# Redesigning a nanobody against glycine cleavage system H protein

The target is the glycine cleavage system H protein of *Acidobacterium capsulatum*.

Target sequence: MAYPANYRYTREHEWIEIDGKTGTVGITDYAQNSLGDIVFVESPKVGDKIEKGKVFGSVESVKAVSDLYAPVSGTVTAVNEELANAPEKINTDAHTAWIMKIELSDAAEAESLLDATAYEAFVKEETGH

Starting nanobody, numbered sequentially along the chain: QVQLQESGGGLVQAGGSLRLSCAASGFTVSNYTTGWYRQAPGKEREFVAWIRRSGRTRYADSVKGRFTISRDNAKNTVYLQMNSLKPEDTAVYYCARPLGLFRGGKKYWGQGTQVTVSS

Predicted structure:
Amino acid sequence: MAYPANYRYTREHEWIEIDGKTGTVGITDYAQNSLGDIVFVESPKVGDKIEKGKVFGSVESVKAVSDLYAPVSGTVTAVNEELANAPEKINTDAHTAWIMKIELSDAAEAESLLDATAYEAFVKEETGH
Amino acid sequence: QVQLQESGGGLVQAGGSLRLSCAASGFTVSNYTTGWYRQAPGKEREFVAWIRRSGRTRYADSVKGRFTISRDNAKNTVYLQMNSLKPEDTAVYYCARPLGLFRGGKKYWGQGTQVTVSS
């Protein structure tokens, strides 16, 4: 349930860990719990240009399919190929099971993202508190 | 404002074909996952087909090989080509776009179009 303090979060339930110009992106524990058992992850390709707020991939569970939205703009530098054969790793440990790595094109875009405290408050608000 | 408008439903004999259309406004269909659901009388709405941003498709087992989802980006329209129709395919067909990773799987929905397959 703890949201890593060094991650930043979107209102679409993606997380990003930023280290210099490198961002690592996945979905939150709240998101995987809401989706249920994940059976497929559509990842971008290395070299793809990603724009903040635009769809970069999708995730499918036994219950639903949902698009994934980019937390910041950048160029895809890696995709987590383990998720092609073992997408349920996201259910096991969502905050470690990264989907893509990107090189940020505009570091200032991260300033509008939620920190862990704000994200936790947002999740409580969505659950009807 | 996101809107989805289905058309192309009707009455058709078993073994026949129909093509359903979903005209979208307020978003570009090639940038989102869009798909089709159907609801038969007395049953819950069920998944039929998705087309993802990448163009990758997925189908319910009951329609694989008979139905094809596609899109025409110039017309901002998603299609469901339904071949070899069976009486069991009788339902209201709905176009849908998911709203993201929300609990409950909220979607934008169209009004639906009736498909009736007679034997």

Every structure and binding effect described here comes from computation, not experiment.

## Round 1: Arg52→Lys

With Arg52→Lys in the nanobody's CDR2, predicted binding is essentially unaffected. Lysine keeps the salt bridge to target Glu60 and the contact with Phe40, but lets go of Glu42 and Ser58. Binder Arg58 gains hydrogen bonds to the target backbone while binder Arg53 loses its own, which may even things out. The starting design remains the current lead.

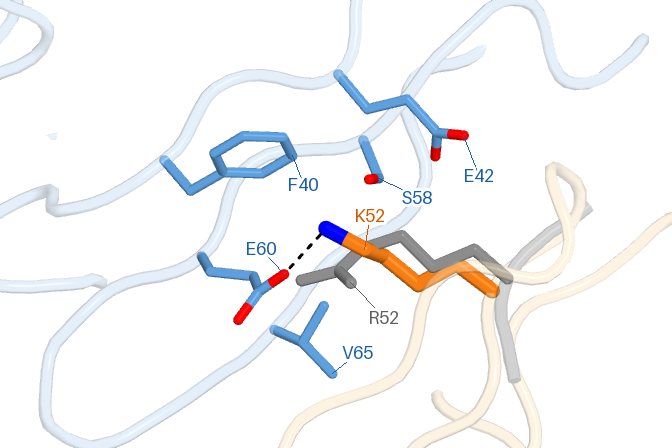
Arg52→Lys, with the old side chain gray, the new one orange, and target residues including Phe40, Glu42 and Glu60 blue. Dashes in these pictures mark polar contacts in a single prediction; the discussion ignores those that don't recur across predictions.

## Round 2: Thr33→Ile and Leu99→Gly

The variant carrying Thr33→Ile in CDR1 and Leu99→Gly in CDR3 is predicted to bind more weakly than the current lead. No reliable structure emerges, so explanations are tentative. Isoleucine cannot make threonine's side-chain hydrogen bond to target Asp67. Leucine only grazes target Glu12, but glycine could loosen the loop. Neither substitution is kept.

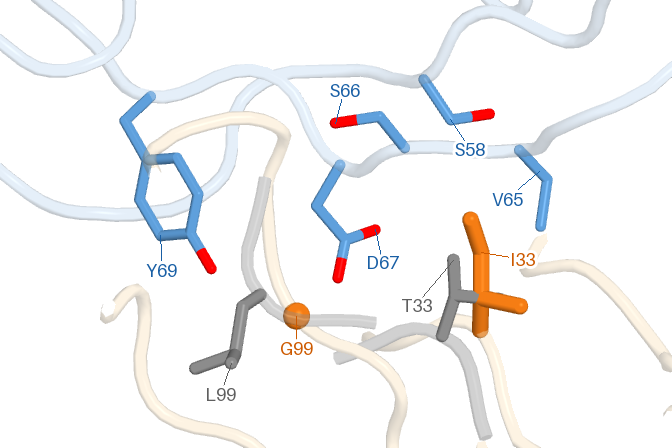
Thr33→Ile and Leu99→Gly, with target Val65, Ser66 and Asp67.

## Round 3: Arg58→Lys and Phe102→Ser

For Arg58→Lys in CDR2 with Phe102→Ser in CDR3, the computed call is favorable. Lysine preserves the salt bridge to target Glu60. Serine trades phenylalanine's contact with target Glu126 for a hydrogen bond to Glu12, which also engages the backbone of binder Leu101. That polar anchor is a plausible cause, though neither substitution is tested alone. Both enter the current lead.

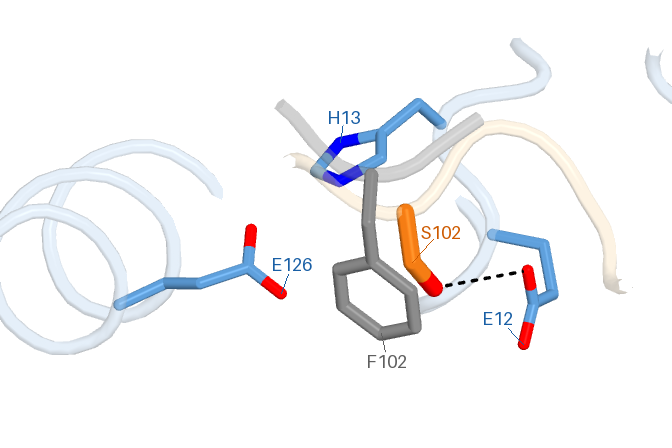
Phe102→Ser, with target Glu12, His13 and Glu126.

## Round 4: Tyr32→Trp and Arg52→Ser

As modelled, Tyr32→Trp in CDR1 plus Arg52→Ser probably lowers affinity sharply. In the current lead, the tyrosine rests against target Val55 and Tyr69, while the arginine spans Phe40, Glu42, Ser58 and Glu60. Tryptophan may crowd its site and serine may leave a gap, but the variant cannot be placed with confidence. Both are dropped.

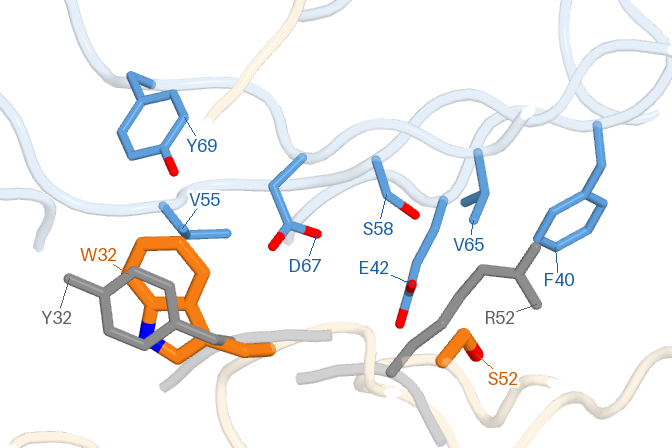
Tyr32→Trp and Arg52→Ser, with target Phe40, Glu42, Val55 and Tyr69.

## Round 5: Gly104→Ile

The predicted verdict on Gly104→Ile in CDR3 is a greatly improved binder. Glycine makes no lasting contact, whereas isoleucine settles against Ser34 and Leu35 on a target helix. Its branched hydrocarbon probably buries nonpolar surface that glycine leaves uncovered, and it may steady the loop too. Ile104 joins the current lead.

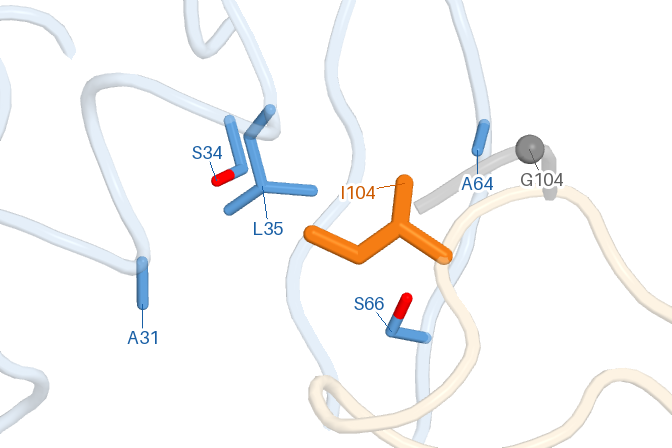
Gly104→Ile, with the old binder laid onto the new pose beside target Ala31, Ser34 and Leu35.

## Round 6: Arg53→Glu and Ile104→Arg

When it comes to Arg53→Glu in CDR2 with Ile104→Arg, predicted binding gets far worse. Without a trustworthy pose, only the old contacts offer clues. Glutamate cannot donate arginine's hydrogen bonds to the backbone of target Val55 and Phe56, and arginine at 104 would bring charge to target Leu35. Either could be costly, and neither is retained.

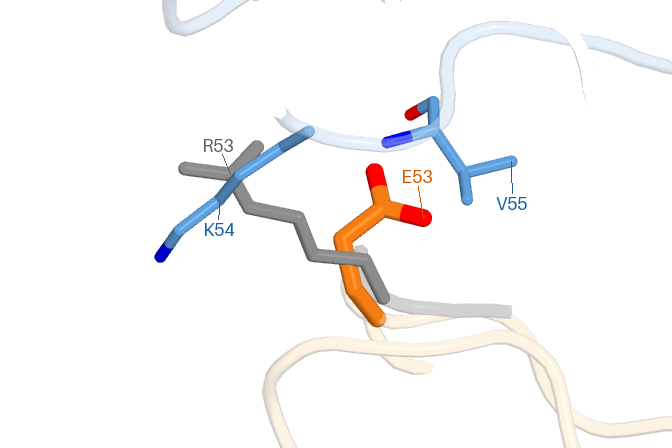
Arg53→Glu, with the old binder laid onto the new pose beside target Lys54 and Val55.

## Round 7: Tyr32→His

Under Tyr32→His, computed binding is about the same. Histidine leans on target Val55 as tyrosine does, suggesting that a smaller ring suffices. Elsewhere, binder Leu101 picks up target Ala31, while binder Trp50 slips off target Val65. The current lead keeps its tyrosine.

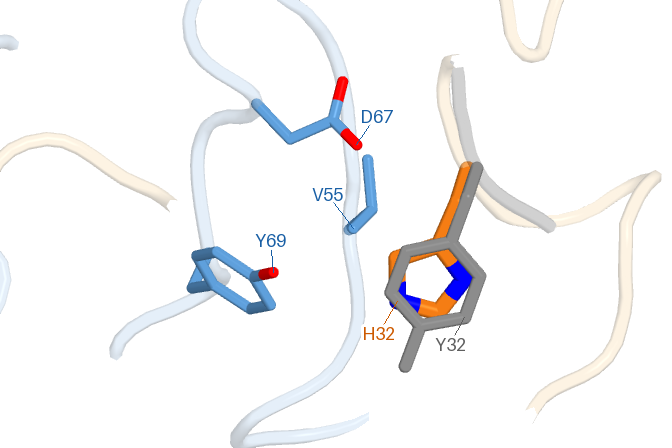
Tyr32→His, with target Val55, Asp67 and Tyr69.

## Round 8: Ile104→Tyr

The Ile104→Tyr variant is expected to bind far more weakly than the current lead. Tyrosine still touches target Ser34 but misses Leu35, and binder Arg53 and Ser54 also shed contacts. The long, flat ring apparently fits this helix less well than a compact aliphatic group. Ile104 stays.

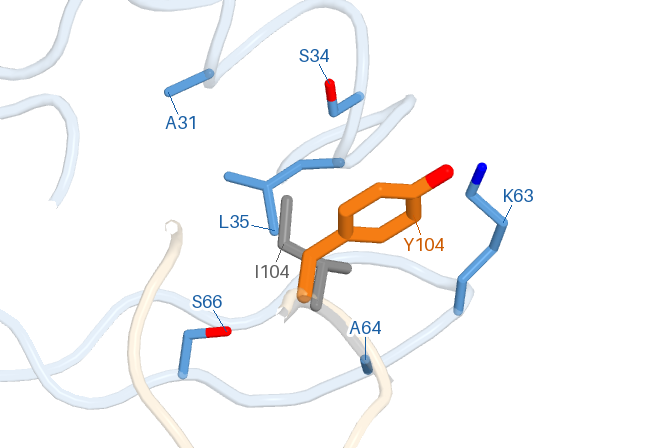
Ile104→Tyr, with target Ser34, Leu35 and Ala64.

## Round 9: Tyr32→Met and Trp50→Leu

For Tyr32→Met with Trp50→Leu in CDR2, the prediction is strongly unfavorable. The original rings lie against target Val55 and Val65 respectively, and neither replacement holds a steady contact. Binder Thr33 also loses its hydrogen bonds to target Asp67. New contacts, including a salt bridge from binder Arg97 to that aspartate, apparently cannot compensate. The pair is discarded.

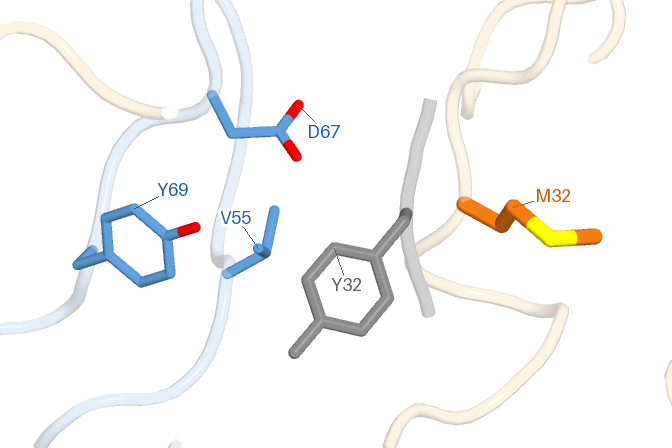
Tyr32→Met, with target Val55, Asp67 and Tyr69.

## Round 10: Arg52→Phe and Lys107→Leu

As modelled, Arg52→Phe with Lys107→Leu in CDR3 probably boosts affinity slightly. Phenylalanine gives up arginine's contacts with target Phe40, Ser58 and Glu60, stays against Glu42 and reaches the nonpolar Val65. Binder Arg56 gains a salt bridge to target Glu42, and binder Leu99 forms a backbone hydrogen bond with target Asp67. Position 107 has no stable contact either way, though an indirect contribution is possible. Both substitutions are carried forward.

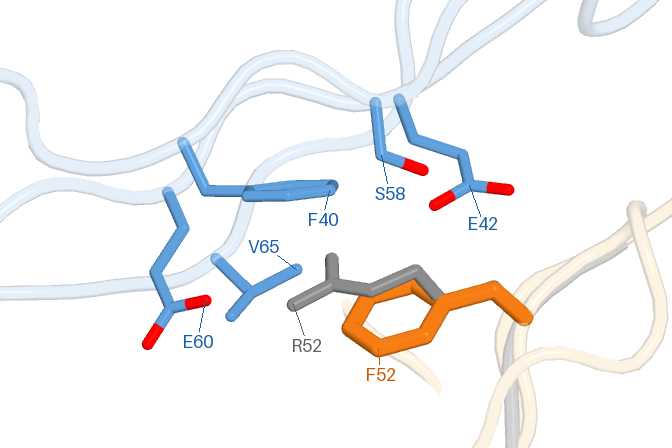
Arg52→Phe, with target Phe40, Glu42, Glu60 and Val65.

## Round 11: Leu99→Asn

The computed verdict on Leu99→Asn is an equivalent binder. Both residues hydrogen-bond to target Asp67 from backbone to backbone, which probably explains why the side chain matters little here. The current lead retains leucine.

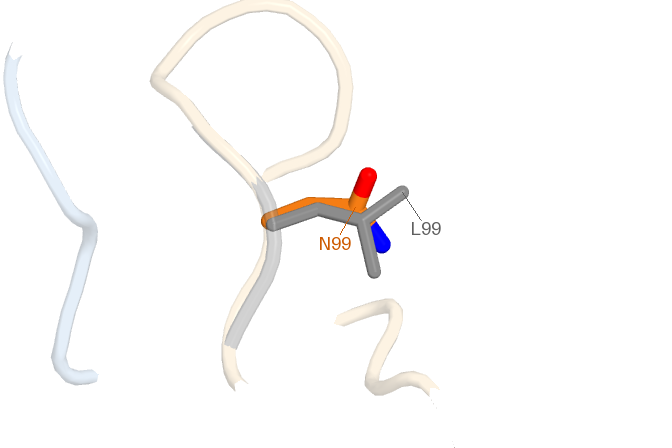
Leu99→Asn, with no target residue near enough to draw.

## Round 12: Arg56→Val

With Arg56→Val in CDR2, predicted binding gets slightly better. Valine forfeits the salt bridge to target Glu42 but stays against Phe40. Binder Phe52 and Lys58 now touch that ring too, and the backbone of binder Ser54 bonds to target Glu42. Closer packing around the ring may outweigh the lost charge pair. Val56 enters the current lead.

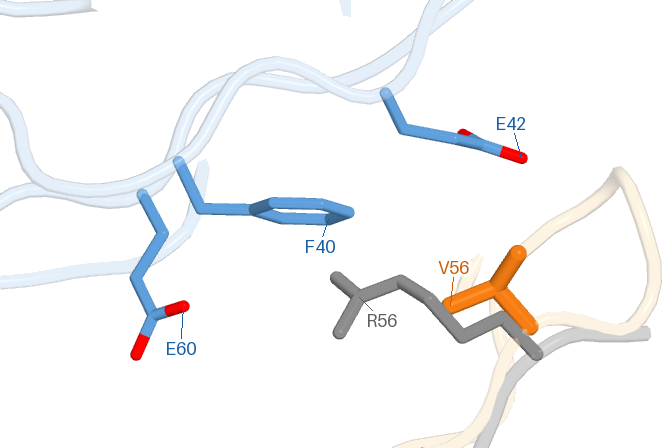
Arg56→Val, with target Phe40, Glu42 and Glu60.

## Round 13: Pro98→Lys and Gly100→Phe

Under Pro98→Lys and Gly100→Phe, both in CDR3, modelled binding is far worse. In the current lead, proline sits against target Val65, and glycine skims target Glu12, Ser66, Asp67 and Tyr69. The variant's placement is uncertain, but losing proline's rigidity or adding bulk so close to the target could distort the loop. Neither is adopted.

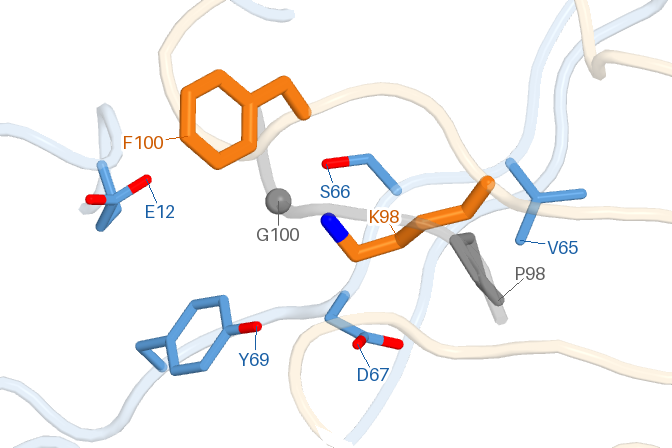
Pro98→Lys and Gly100→Phe, with target Glu12, Val65, Ser66 and Asp67.

## Round 14: Tyr32→Phe and Pro98→Asn

The variant combining Tyr32→Phe and Pro98→Asn is predicted to bind more weakly than the current lead. Phenylalanine keeps the contact with target Val55, and asparagine stays on target Val65, even adding a hydrogen bond to its backbone. Binder Arg53 loses a salt bridge to target Asp48, but otherwise the contacts explain little. Both are set aside.

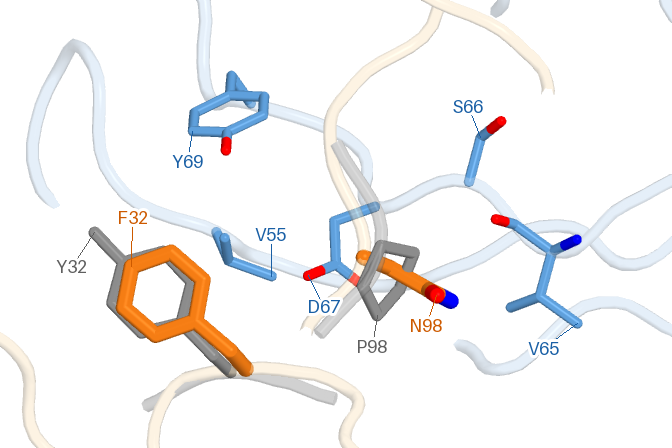
Pro98→Asn and Tyr32→Phe, with target Val55, Val65 and Asp67.

## Round 15: Tyr32→Phe

For Tyr32→Phe alone, the computed call is neutral. The ring still meets target Val55 and also reaches Tyr69, so the hydroxyl seems dispensable. This points to Pro98→Asn as the likely liability in round 14, perhaps because proline holds CDR3 in shape. The current lead is unchanged.

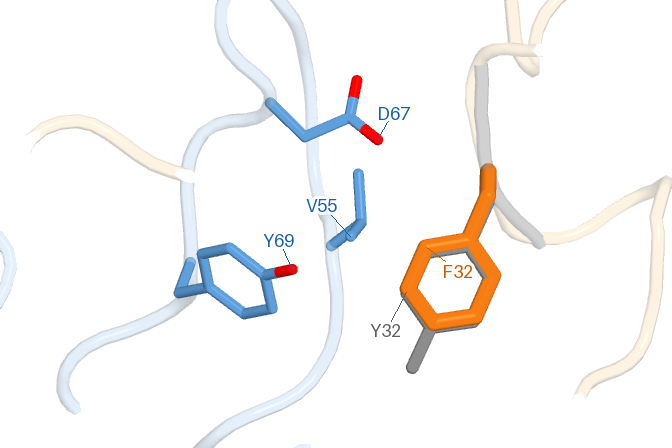
Tyr32→Phe, with target Val55, Asp67 and Tyr69.

## Round 16: Phe52→Gln and Lys58→Arg

By the prediction, Phe52→Gln with Lys58→Arg probably lowers affinity. Glutamine touches target Glu42 and hydrogen-bonds to Ser58, but loses the ring's contacts with Phe40 and Val65. Binder Thr33 and Arg53 also lose contacts. Arginine at 58 preserves the salt bridge to target Glu60, so lost packing at 52 is the likelier cause, though it is not isolated. Neither is kept.

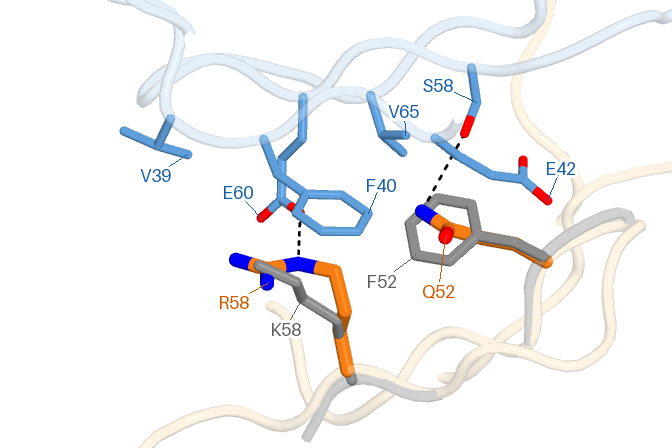
Phe52→Gln and Lys58→Arg, with target Phe40, Ser58, Glu60 and Val65.

## What this target wants

The best design comes from round 12 and is predicted to bind far better than the start, with a confidently modelled interface. It carries Arg52→Phe, Arg56→Val, Arg58→Lys, Phe102→Ser, Gly104→Ile and Lys107→Leu.

Final sequence: QVQLQESGGGLVQAGGSLRLSCAASGFTVSNYTTGWYRQAPGKEREFVAWIFRSGVTKYADSVKGRFTISRDNAKNTVYLQMNSLKPEDTAVYYCARPLGLSRIGKLYWGQGTQVTVSS

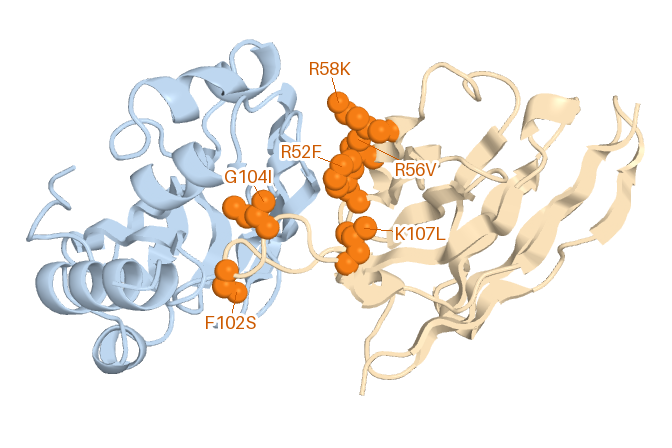
The final complex, with the target pale blue, the binder pale orange and side chains that differ from the start as orange spheres.

The predictions most clearly favor a compact, branched hydrophobic residue at binder position 104, against target Ser34 and Leu35. Nearby, binder Leu101 nestles among target His13, Ile27, Leu35 and Leu68. More modestly, they favor designs with an aromatic ring at 52 and a small hydrophobic residue at 56, gathered around target Phe40.

The favored design also gives the target's acidic residues polar partners: binder Thr33 for Asp67, Arg53 for Asp48, Ser54 for Glu42, Lys58 for Glu60 and Ser102 for Glu12. Binder position 32 accepts tyrosine, histidine or phenylalanine, and 99 accepts leucine or asparagine.

The predictions argue for preserving binder Thr33, Trp50, Arg53, Pro98 and Gly100, although that evidence comes from paired substitutions. They argue against tyrosine at 104 and, less certainly, against charge there or a neutral polar side chain at 52.